Target, a heavy-metal-associated domain-containing protein from a Synergistaceae bacterium: MAQFVFSVPDMSCGHCKMRIAKALEEKGFTRFDISVEEKTVTVDAPDAGAVKAAIEDAGYDADLKA

Starting binder, a 120-residue nanobody (VHH): QVQLVESGGGLVQPGGSLRLSCAASGFTLSNYFMSWVRQAPGEGFEWVSSILRSGYIVDGDSAKGRFTTSRDDAKNTLYLQMSNLQPEDTGVYYCATDVGPDLEDESGSWGQGTQVTVSS

Predicted complex (target, then binder):
Amino acid sequence: MAQFVFSVPDMSCGHCKMRIAKALEEKGFTRFDISVEEKTVTVDAPDAGAVKAAIEDAGYDADLKA
Amino acid sequence: QVQLVESGGGLVQPGGSLRLSCAASGFTLSNYFMSWVRQAPGEGFEWVSSILRSGYIVDGDSAKGRFTTSRDDAKNTLYLQMSNLQPEDTGVYYCATDVGPDLEDESGSWGQGTQVTVSS
Repeated sequence: MAQFVFSVPDMSCGHCKMRIAKALEEKGFTRFDISVEEKTVTVDAPDAGAVKAAIEDAGYDADLKA
Repeated sequence: QVQLVESGGGLVQPGGSLRLSCAASGFTLSNYFMSWVRQAPGEGFEWVSSILRSGYIVDGDSAKGRFTTSRDDAKNTLYLQMSNLQPEDTGVYYCATDVGPDLEDESGSWGQGTQVTVSS
């Protein structure tokens, strides 16, 4: 388990946040934080690629920051 | 047997506060993401907030900074604490299972709603 931070510049509102949160939970990620203000998604996961894929499946580009 | 019952609505002055409750029976709330949804008179439904199975809370824009969603797993009850209420918050407030922000999951269970009226 490691913590990954993604930049999600197209996330603009609570609806975006909920779509991403729902997608993460559906993929089995249960420890995350989503900030519309910072345009970031932070997830505790074993693999950053799986997190990126989940965010992109929700319809948003995601770029790993850390 | 599966039932959601909202309560706690009422008449309040602008700037006031209310706490809504949603008591579930026949199923365990924490097995579903739960949402508050409202409908103003003559309007469509508006998603207010959700709490995921994990307890992660997401607020809609109308709720941000004023409403707090919580869940008491021991009581199998969902809450919406509303503060700084304004006339545009008037409507019927529902709790529902598995209803997302686009109101896309028609298979969820809905309560009968509780009326909130904000009037000077």

The site comprised a helical face of the target (G14, H15, K17, M18, R19, A21, K22 and E25), neighboring strand residues (F32, D33 and I34) and loop residues (C13, T30 and E37). Residues are numbered sequentially along each chain, not by an antibody scheme. All structures and binding outcomes described here were computed, and none was measured.

In the starting model, binder residues F33, W47, S50, L52, V58 and P101 surrounded target M18. Binder R53 and S54 engaged target E25, Y56 reached across to the strand, and K64 and D102 formed salt bridges with target E37 and R19, respectively. Every mutation below was made in the binder, and each design was built on and compared with the incumbent, the best design up to that point.

Under L52F, predicted binding to the target was far worse. The CDR2 leucine had rested against target M18, A21 and E25, whereas the phenylalanine design could not be placed reliably on the target. A rigid aromatic ring may be too bulky for this space against the helix, although it preserves the apolar character.

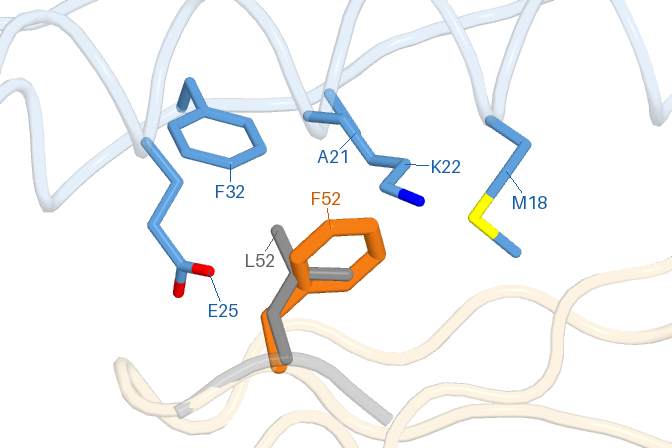
L52F near target M18, A21, K22, E25 and F32, with the old side chain in gray, the new one in orange and target residues in blue. In every panel, a dashed line is a polar contact in that particular model; a bond that most other predictions lack is treated as absent in the text.

With R53K, affinity was expected to stay about the same. The CDR2 lysine retained the arginine's backbone hydrogen bond and packing with target E25 but lacked its salt bridge. That ion pair therefore appeared to contribute little, as is common for charges exposed to solvent. The starting design remained the incumbent.

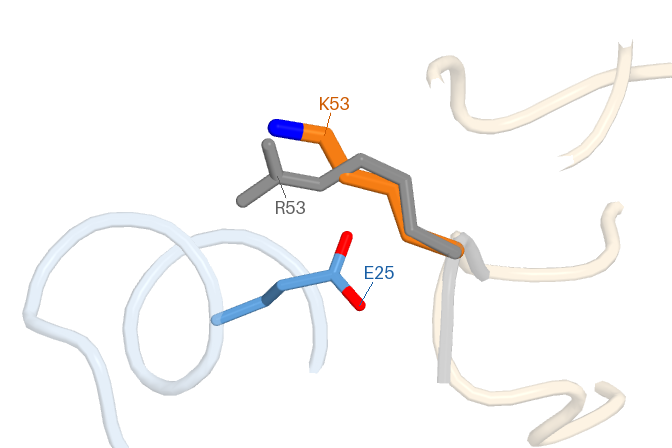
R53K beside target E25.

L52I/Y56L/V58S was a predicted loss for binding. No dependable pose was obtained, leaving the new contacts unknown. The original CDR2 residues had together covered target K17, M18, A21, E25 and the adjacent strand. The mutations altered branching at 52, removed the ring and hydroxyl at 56 and made 58 small and polar, but their separate effects could not be assigned from this design.

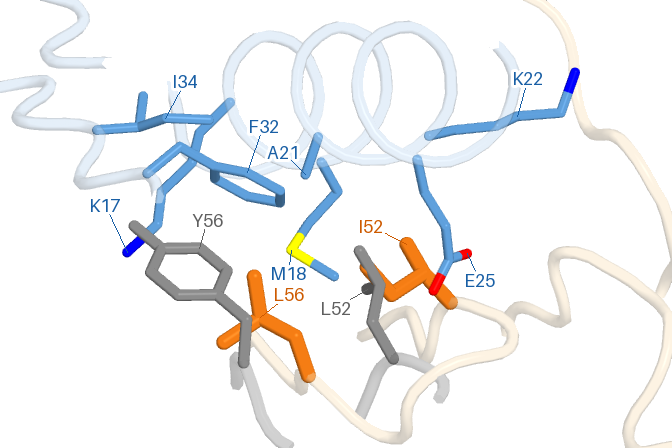
L52I and Y56L among target K17, M18, A21, K22, E25, F32 and I34.

Carrying S50V, the binder formed a weaker modeled interaction than the incumbent did. Both serine and valine at this CDR2 position touched target M18, and binder D102 even gained a hydrogen bond to target H15. The contacts thus did not explain the decline. One possibility is that a branched side chain crowds the residues gathered around M18.

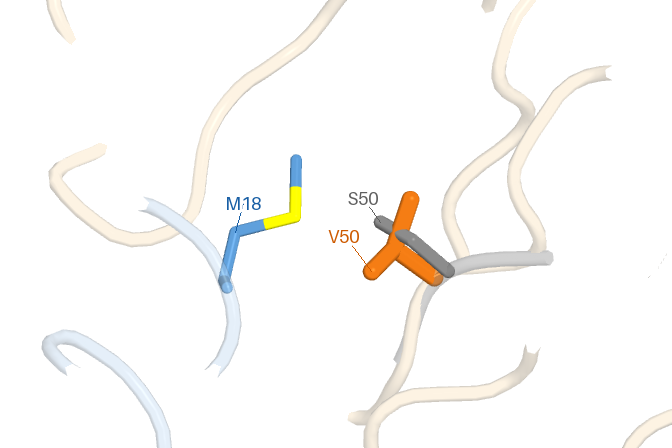
S50V next to target M18.

In the L52R variant, predicted recognition of the target was much poorer. The leucine's contacts with target M18, A21 and E25 gave way to an uncertain binding arrangement. Although arginine could in principle pair with E25, it would also bring a large charged group up against methionine and alanine, where the cost of shedding water is unlikely to be repaid.

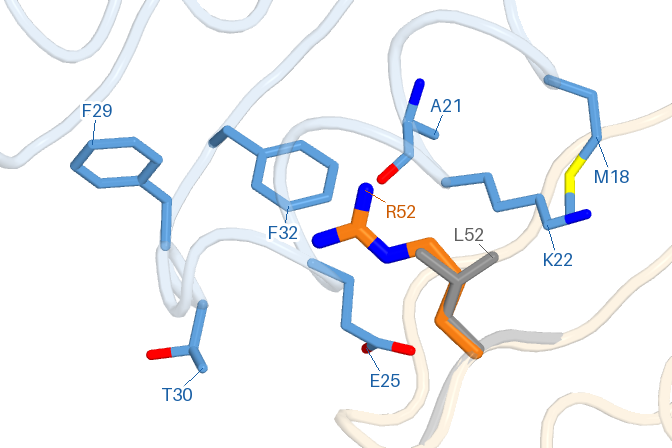
L52R, laid onto the earlier design's pose, near target M18, A21, K22, E25 and F32.

When V58E was modeled, the complex was strongly destabilized. The CDR2 valine had packed against target K17 and M18, and the glutamate design had no well-defined pose. The nearby lysine evidently did not make an acid welcome. Valine probably used the hydrocarbon portion of K17, which together with M18 offers an apolar surface poorly suited to a carboxylate.

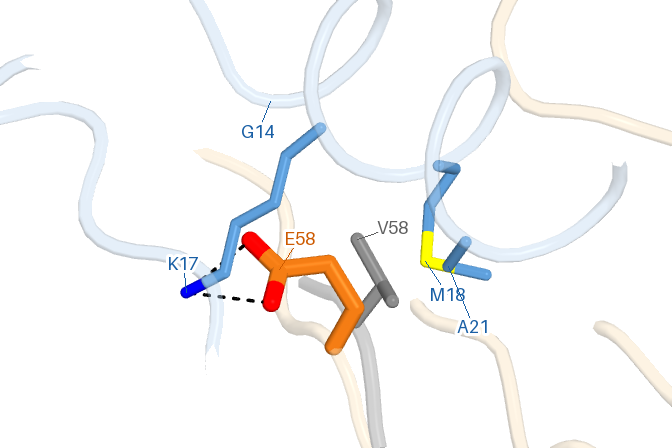
V58E near target G14, K17, M18 and A21.

Under S50V/L52I/S54G, binding was predicted to be far worse, and the binder's position on the target was unresolved. These CDR2 mutations introduced beta-branched residues at two positions bordering target M18 and removed the serine hydroxyl that had hydrogen-bonded to target E25. S50V had been unfavorable alone, but the additional decline could not be divided between the other two mutations.

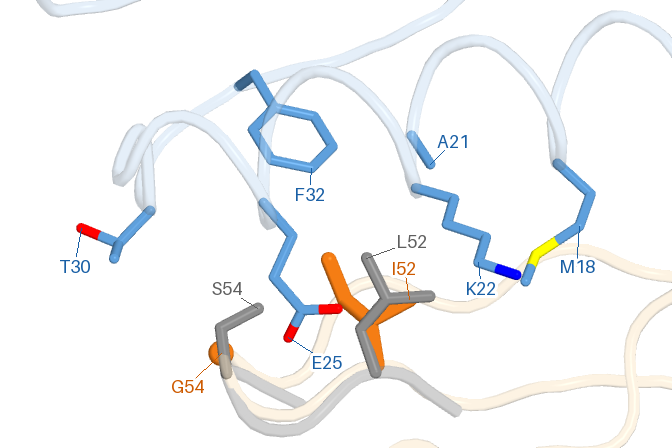
L52I and S54G near target M18, A21, K22, E25, T30 and F32.

With L52S, affinity was expected to decrease, though less than with phenylalanine or arginine. Again no trustworthy pose emerged. Serine is short and polar, and presumably left uncovered the patch of target M18, A21 and E25 that leucine had occupied. The single mutations together suggested that position 52 needs an apolar side chain of intermediate size.

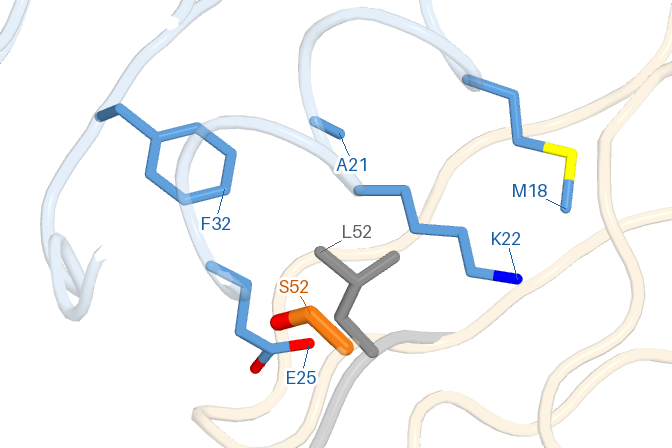
L52S near target M18, A21, K22, E25 and F32.

V58P was a large predicted loss for binding. The valine's packing against target K17 and M18 was not replaced by any convincing arrangement. Proline is apolar and similar in size, but it lacks a backbone NH and restricts the chain, so it may have distorted this part of CDR2. Hydrophobicity alone did not appear sufficient here.

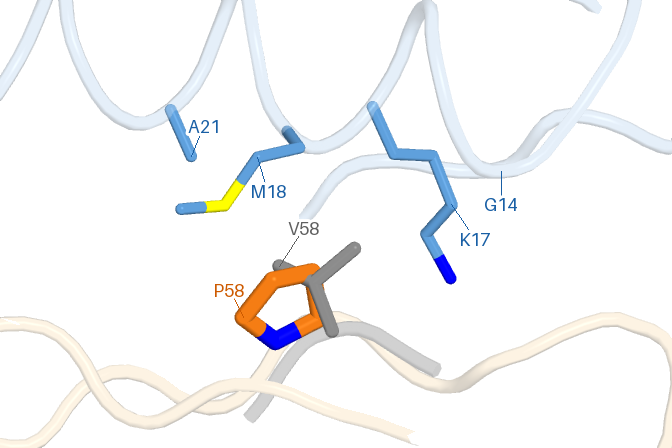
V58P near target G14, K17, M18 and A21.

Carrying Y56L, the binder was predicted to interact more weakly than the incumbent. The CDR2 tyrosine had lain against target K17, A21, F32 and D33 and hydrogen-bonded to the backbone of I34. Leucine kept only the contact with F32. The broad ring and terminal hydroxyl of tyrosine seemed to span helix and strand in a way that a shorter aliphatic residue could not.

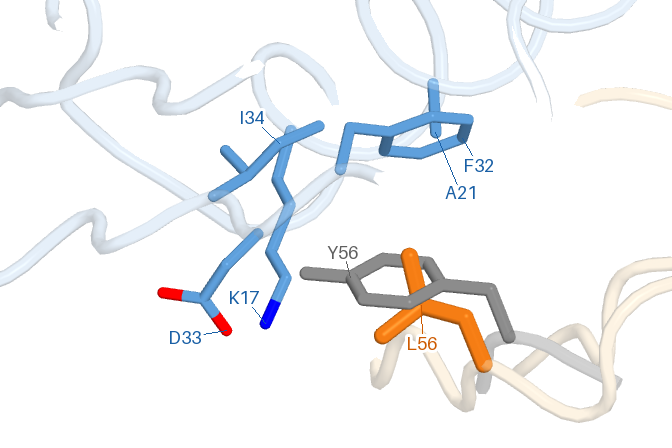
Y56L among target K17, A21, F32, D33 and I34.

In the L52M/R53K/E104P variant, predicted recognition of the target was better, and this design became the incumbent. M52 touched the same target residues as leucine (M18, A21 and E25). K53 kept the backbone hydrogen bond and packing with E25, without the salt bridge. Neither glutamate nor proline at CDR3 position 104 made sustained contact with the target. Binder S54 lost its hydrogen bonds to E25, and Y56 its contact with A21, so the gain did not come from added contacts. Flexible methionine may have fitted the helix better, or proline may have stiffened CDR3. R53K had been neutral alone, and neither of the others was isolated.

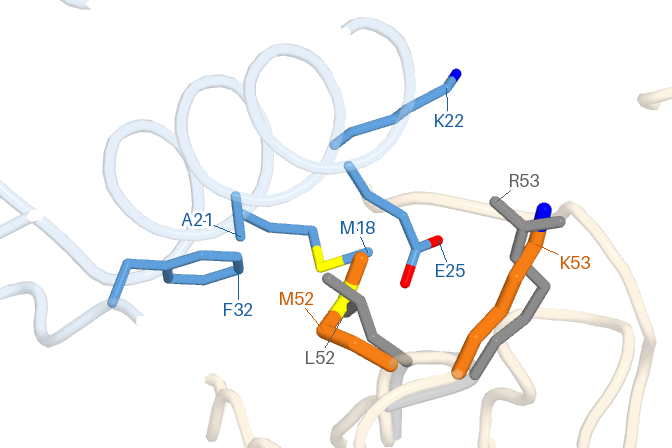
L52M and R53K near target M18, A21, K22, E25 and F32.

When N31D was modeled, the complex was essentially unaffected. This CDR1 position had no persistent contact with the target as either asparagine or aspartate, consistent with the added negative charge making little difference. The mutation was not retained.

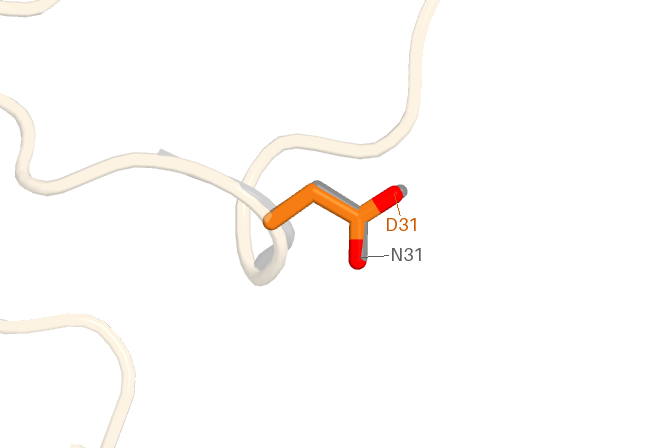
N31D, with no target residue close enough to be drawn.

Under M52L/K53R/V58I, modeled binding was far worse. The two reversions gave back the leucine's packing on target M18, A21 and E25 and the arginine's salt bridge with E25. I58 touched target A21 as well as K17 and M18. Despite these added contacts the design fell behind, perhaps because isoleucine overfilled the space, because methionine was lost, or both.

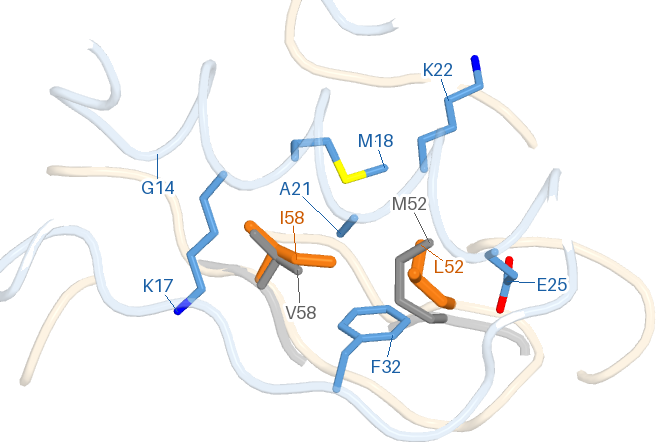
M52L and V58I near target G14, K17, M18, A21, K22, E25 and F32.

With D59M, affinity was expected to increase, and the mutation was carried into the new incumbent. Both aspartate and methionine at this CDR2 position only grazed target G14, but binder framework residue D61 now packed against target C13. The benefit was therefore probably indirect. Removing a negative charge close to D61 may have let that segment settle against the target.

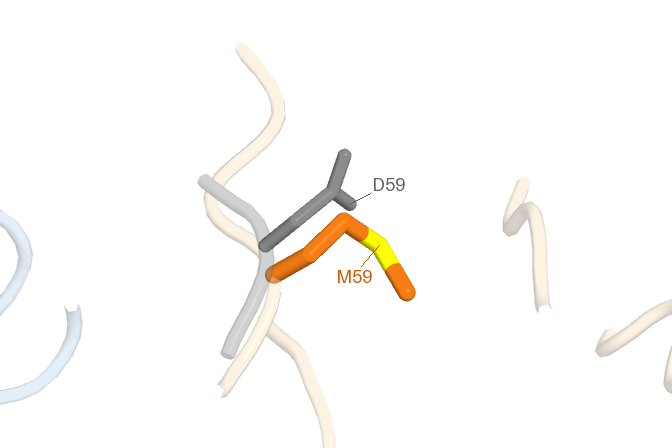
D59M, with no target residue close enough to be drawn.

D102G was a severe loss for predicted binding. The CDR3 aspartate had formed a salt bridge with target R19, and the glycine design could not be positioned with any certainty. Glycine both removes the carboxylate and loosens the backbone, so the loop may have lost an anchor as well as some of its shape.

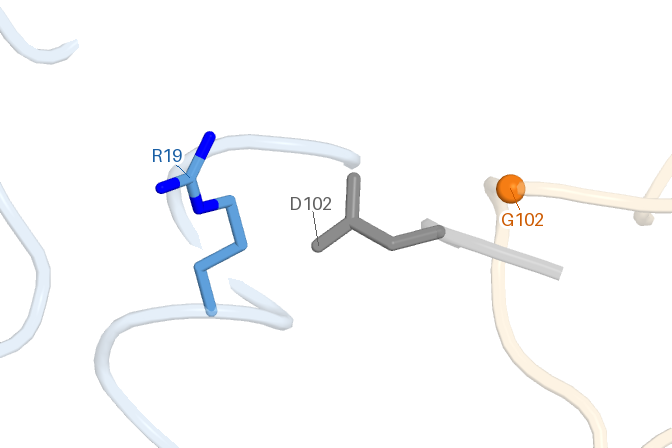
D102G beside target R19.

Carrying E106D, the binder formed a stronger modeled interaction than the incumbent and replaced it. In the preceding design, the CDR3 glutamate had made a salt bridge with target K22, whereas the shorter aspartate had no lasting target contact. The contacts did not account for the gain, but they suggested that this ion pair was dispensable.

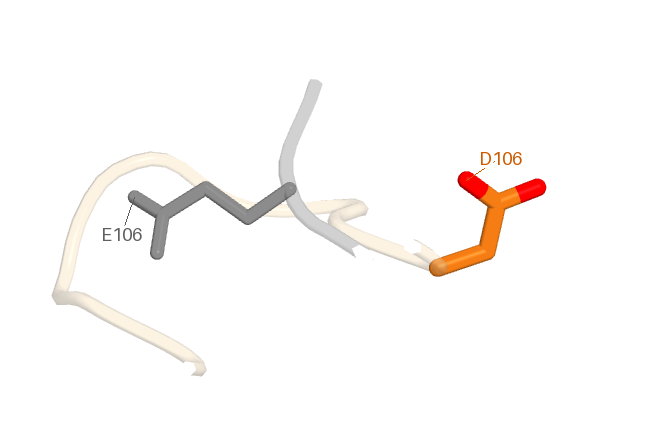
E106D, with the old binder laid onto the new pose and no target residue close enough to be drawn.

In the D102Y variant, predicted recognition was much poorer. The aspartate's salt bridge with target R19 was removed, and no reliable pose remained. Tyrosine can stack against arginine but offers no negative charge. Since both a minimal and a bulky neutral residue fared badly here, loss of the carboxylate was the simplest shared explanation.

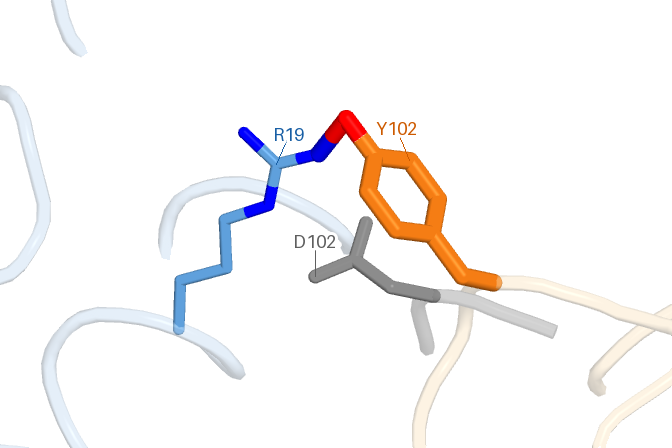
D102Y beside target R19.

When Y56L was modeled on the current incumbent, the complex was strongly destabilized. Tyrosine had packed against target K17, F32 and D33, with hydrogen bonds to D33 and the I34 backbone. Leucine touched F32 and I34 but made no hydrogen bonds, and binder D61 lost its contact with target C13. The larger penalty in this background might reflect the tyrosine's added bond to D33.

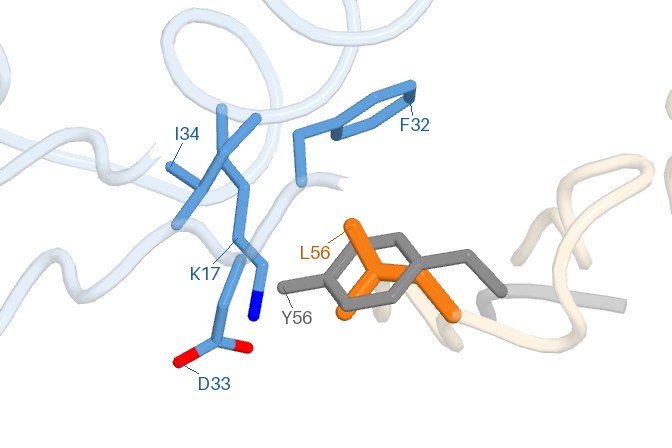
Y56L among target K17, F32, D33 and I34.

Under P101D, predicted binding was far worse. The CDR3 aspartate kept the proline's contacts with target H15 and M18, adding a hydrogen bond to H15 and a salt bridge with R19, while binder S54 regained a backbone hydrogen bond to E25. However, binder S50 and M52 both lost contact with M18, and Y56 lost its hydrogen bond to D33. The new polar contacts apparently could not offset disturbed packing around M18, possibly compounded by a less rigid loop.

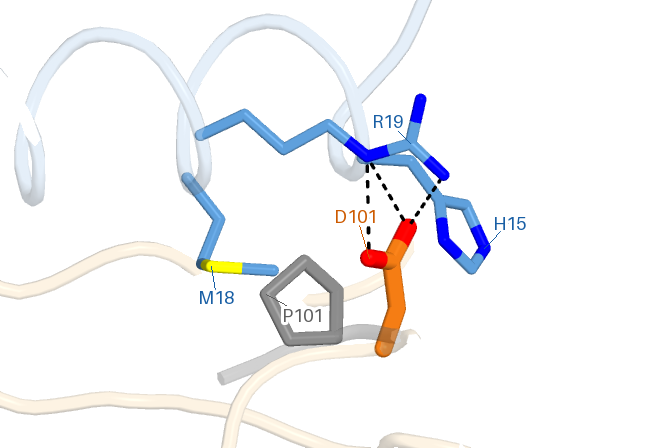
P101D near target H15, M18 and R19.

The best design overall carried L52M/R53K/D59M/E104P/E106D. It was predicted to bind far better than the starting nanobody, and its interface was modeled with confidence.

Final binder: QVQLVESGGGLVQPGGSLRLSCAASGFTLSNYFMSWVRQAPGEGFEWVSSIMKSGYIVMGDSAKGRFTTSRDDAKNTLYLQMSNLQPEDTGVYYCATDVGPDLPDDSGSWGQGTQVTVSS

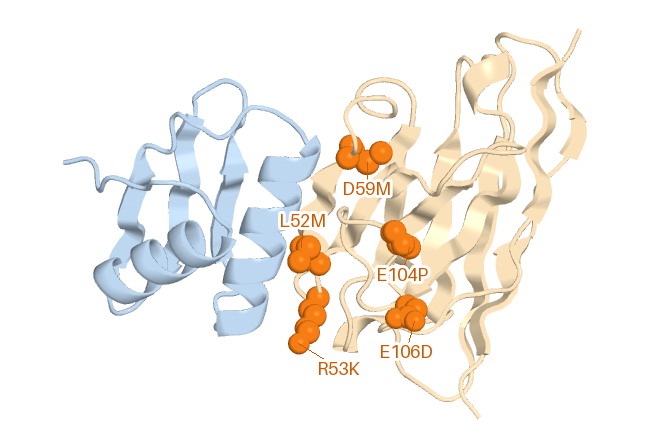
The final complex, with the target in pale blue, the binder in pale orange and side chains that differ from the start as orange spheres.

Overall, the predictions favored a close, largely apolar enclosure of target M18, formed by binder F33, W47, S50, M52, V58 and P101. Position 52 suited a medium-sized apolar residue, with methionine in the best design, and disfavored phenylalanine, arginine and serine. Serine was preferred to valine at 50, valine to glutamate or proline at 58, and proline to aspartate at 101. Around this core, the predictions favored tyrosine at 56, to cover target K17 and hydrogen-bond to the strand, and aspartate at 102, to pair with target R19. Binder D61 against target C13 and G14, and the salt bridge from K64 to target E37, completed the modeled interface but were not varied.

The margins allowed more latitude: lysine or arginine served at 53, and methionine at 59 and aspartate at 106 were favored despite little or no direct contact. Salt bridges to target E25 and K22 appeared expendable, unlike the one to R19. The predictions argued against crowding or charging the surroundings of M18, removing Y56 or D102, and trading core packing for additional polar contacts.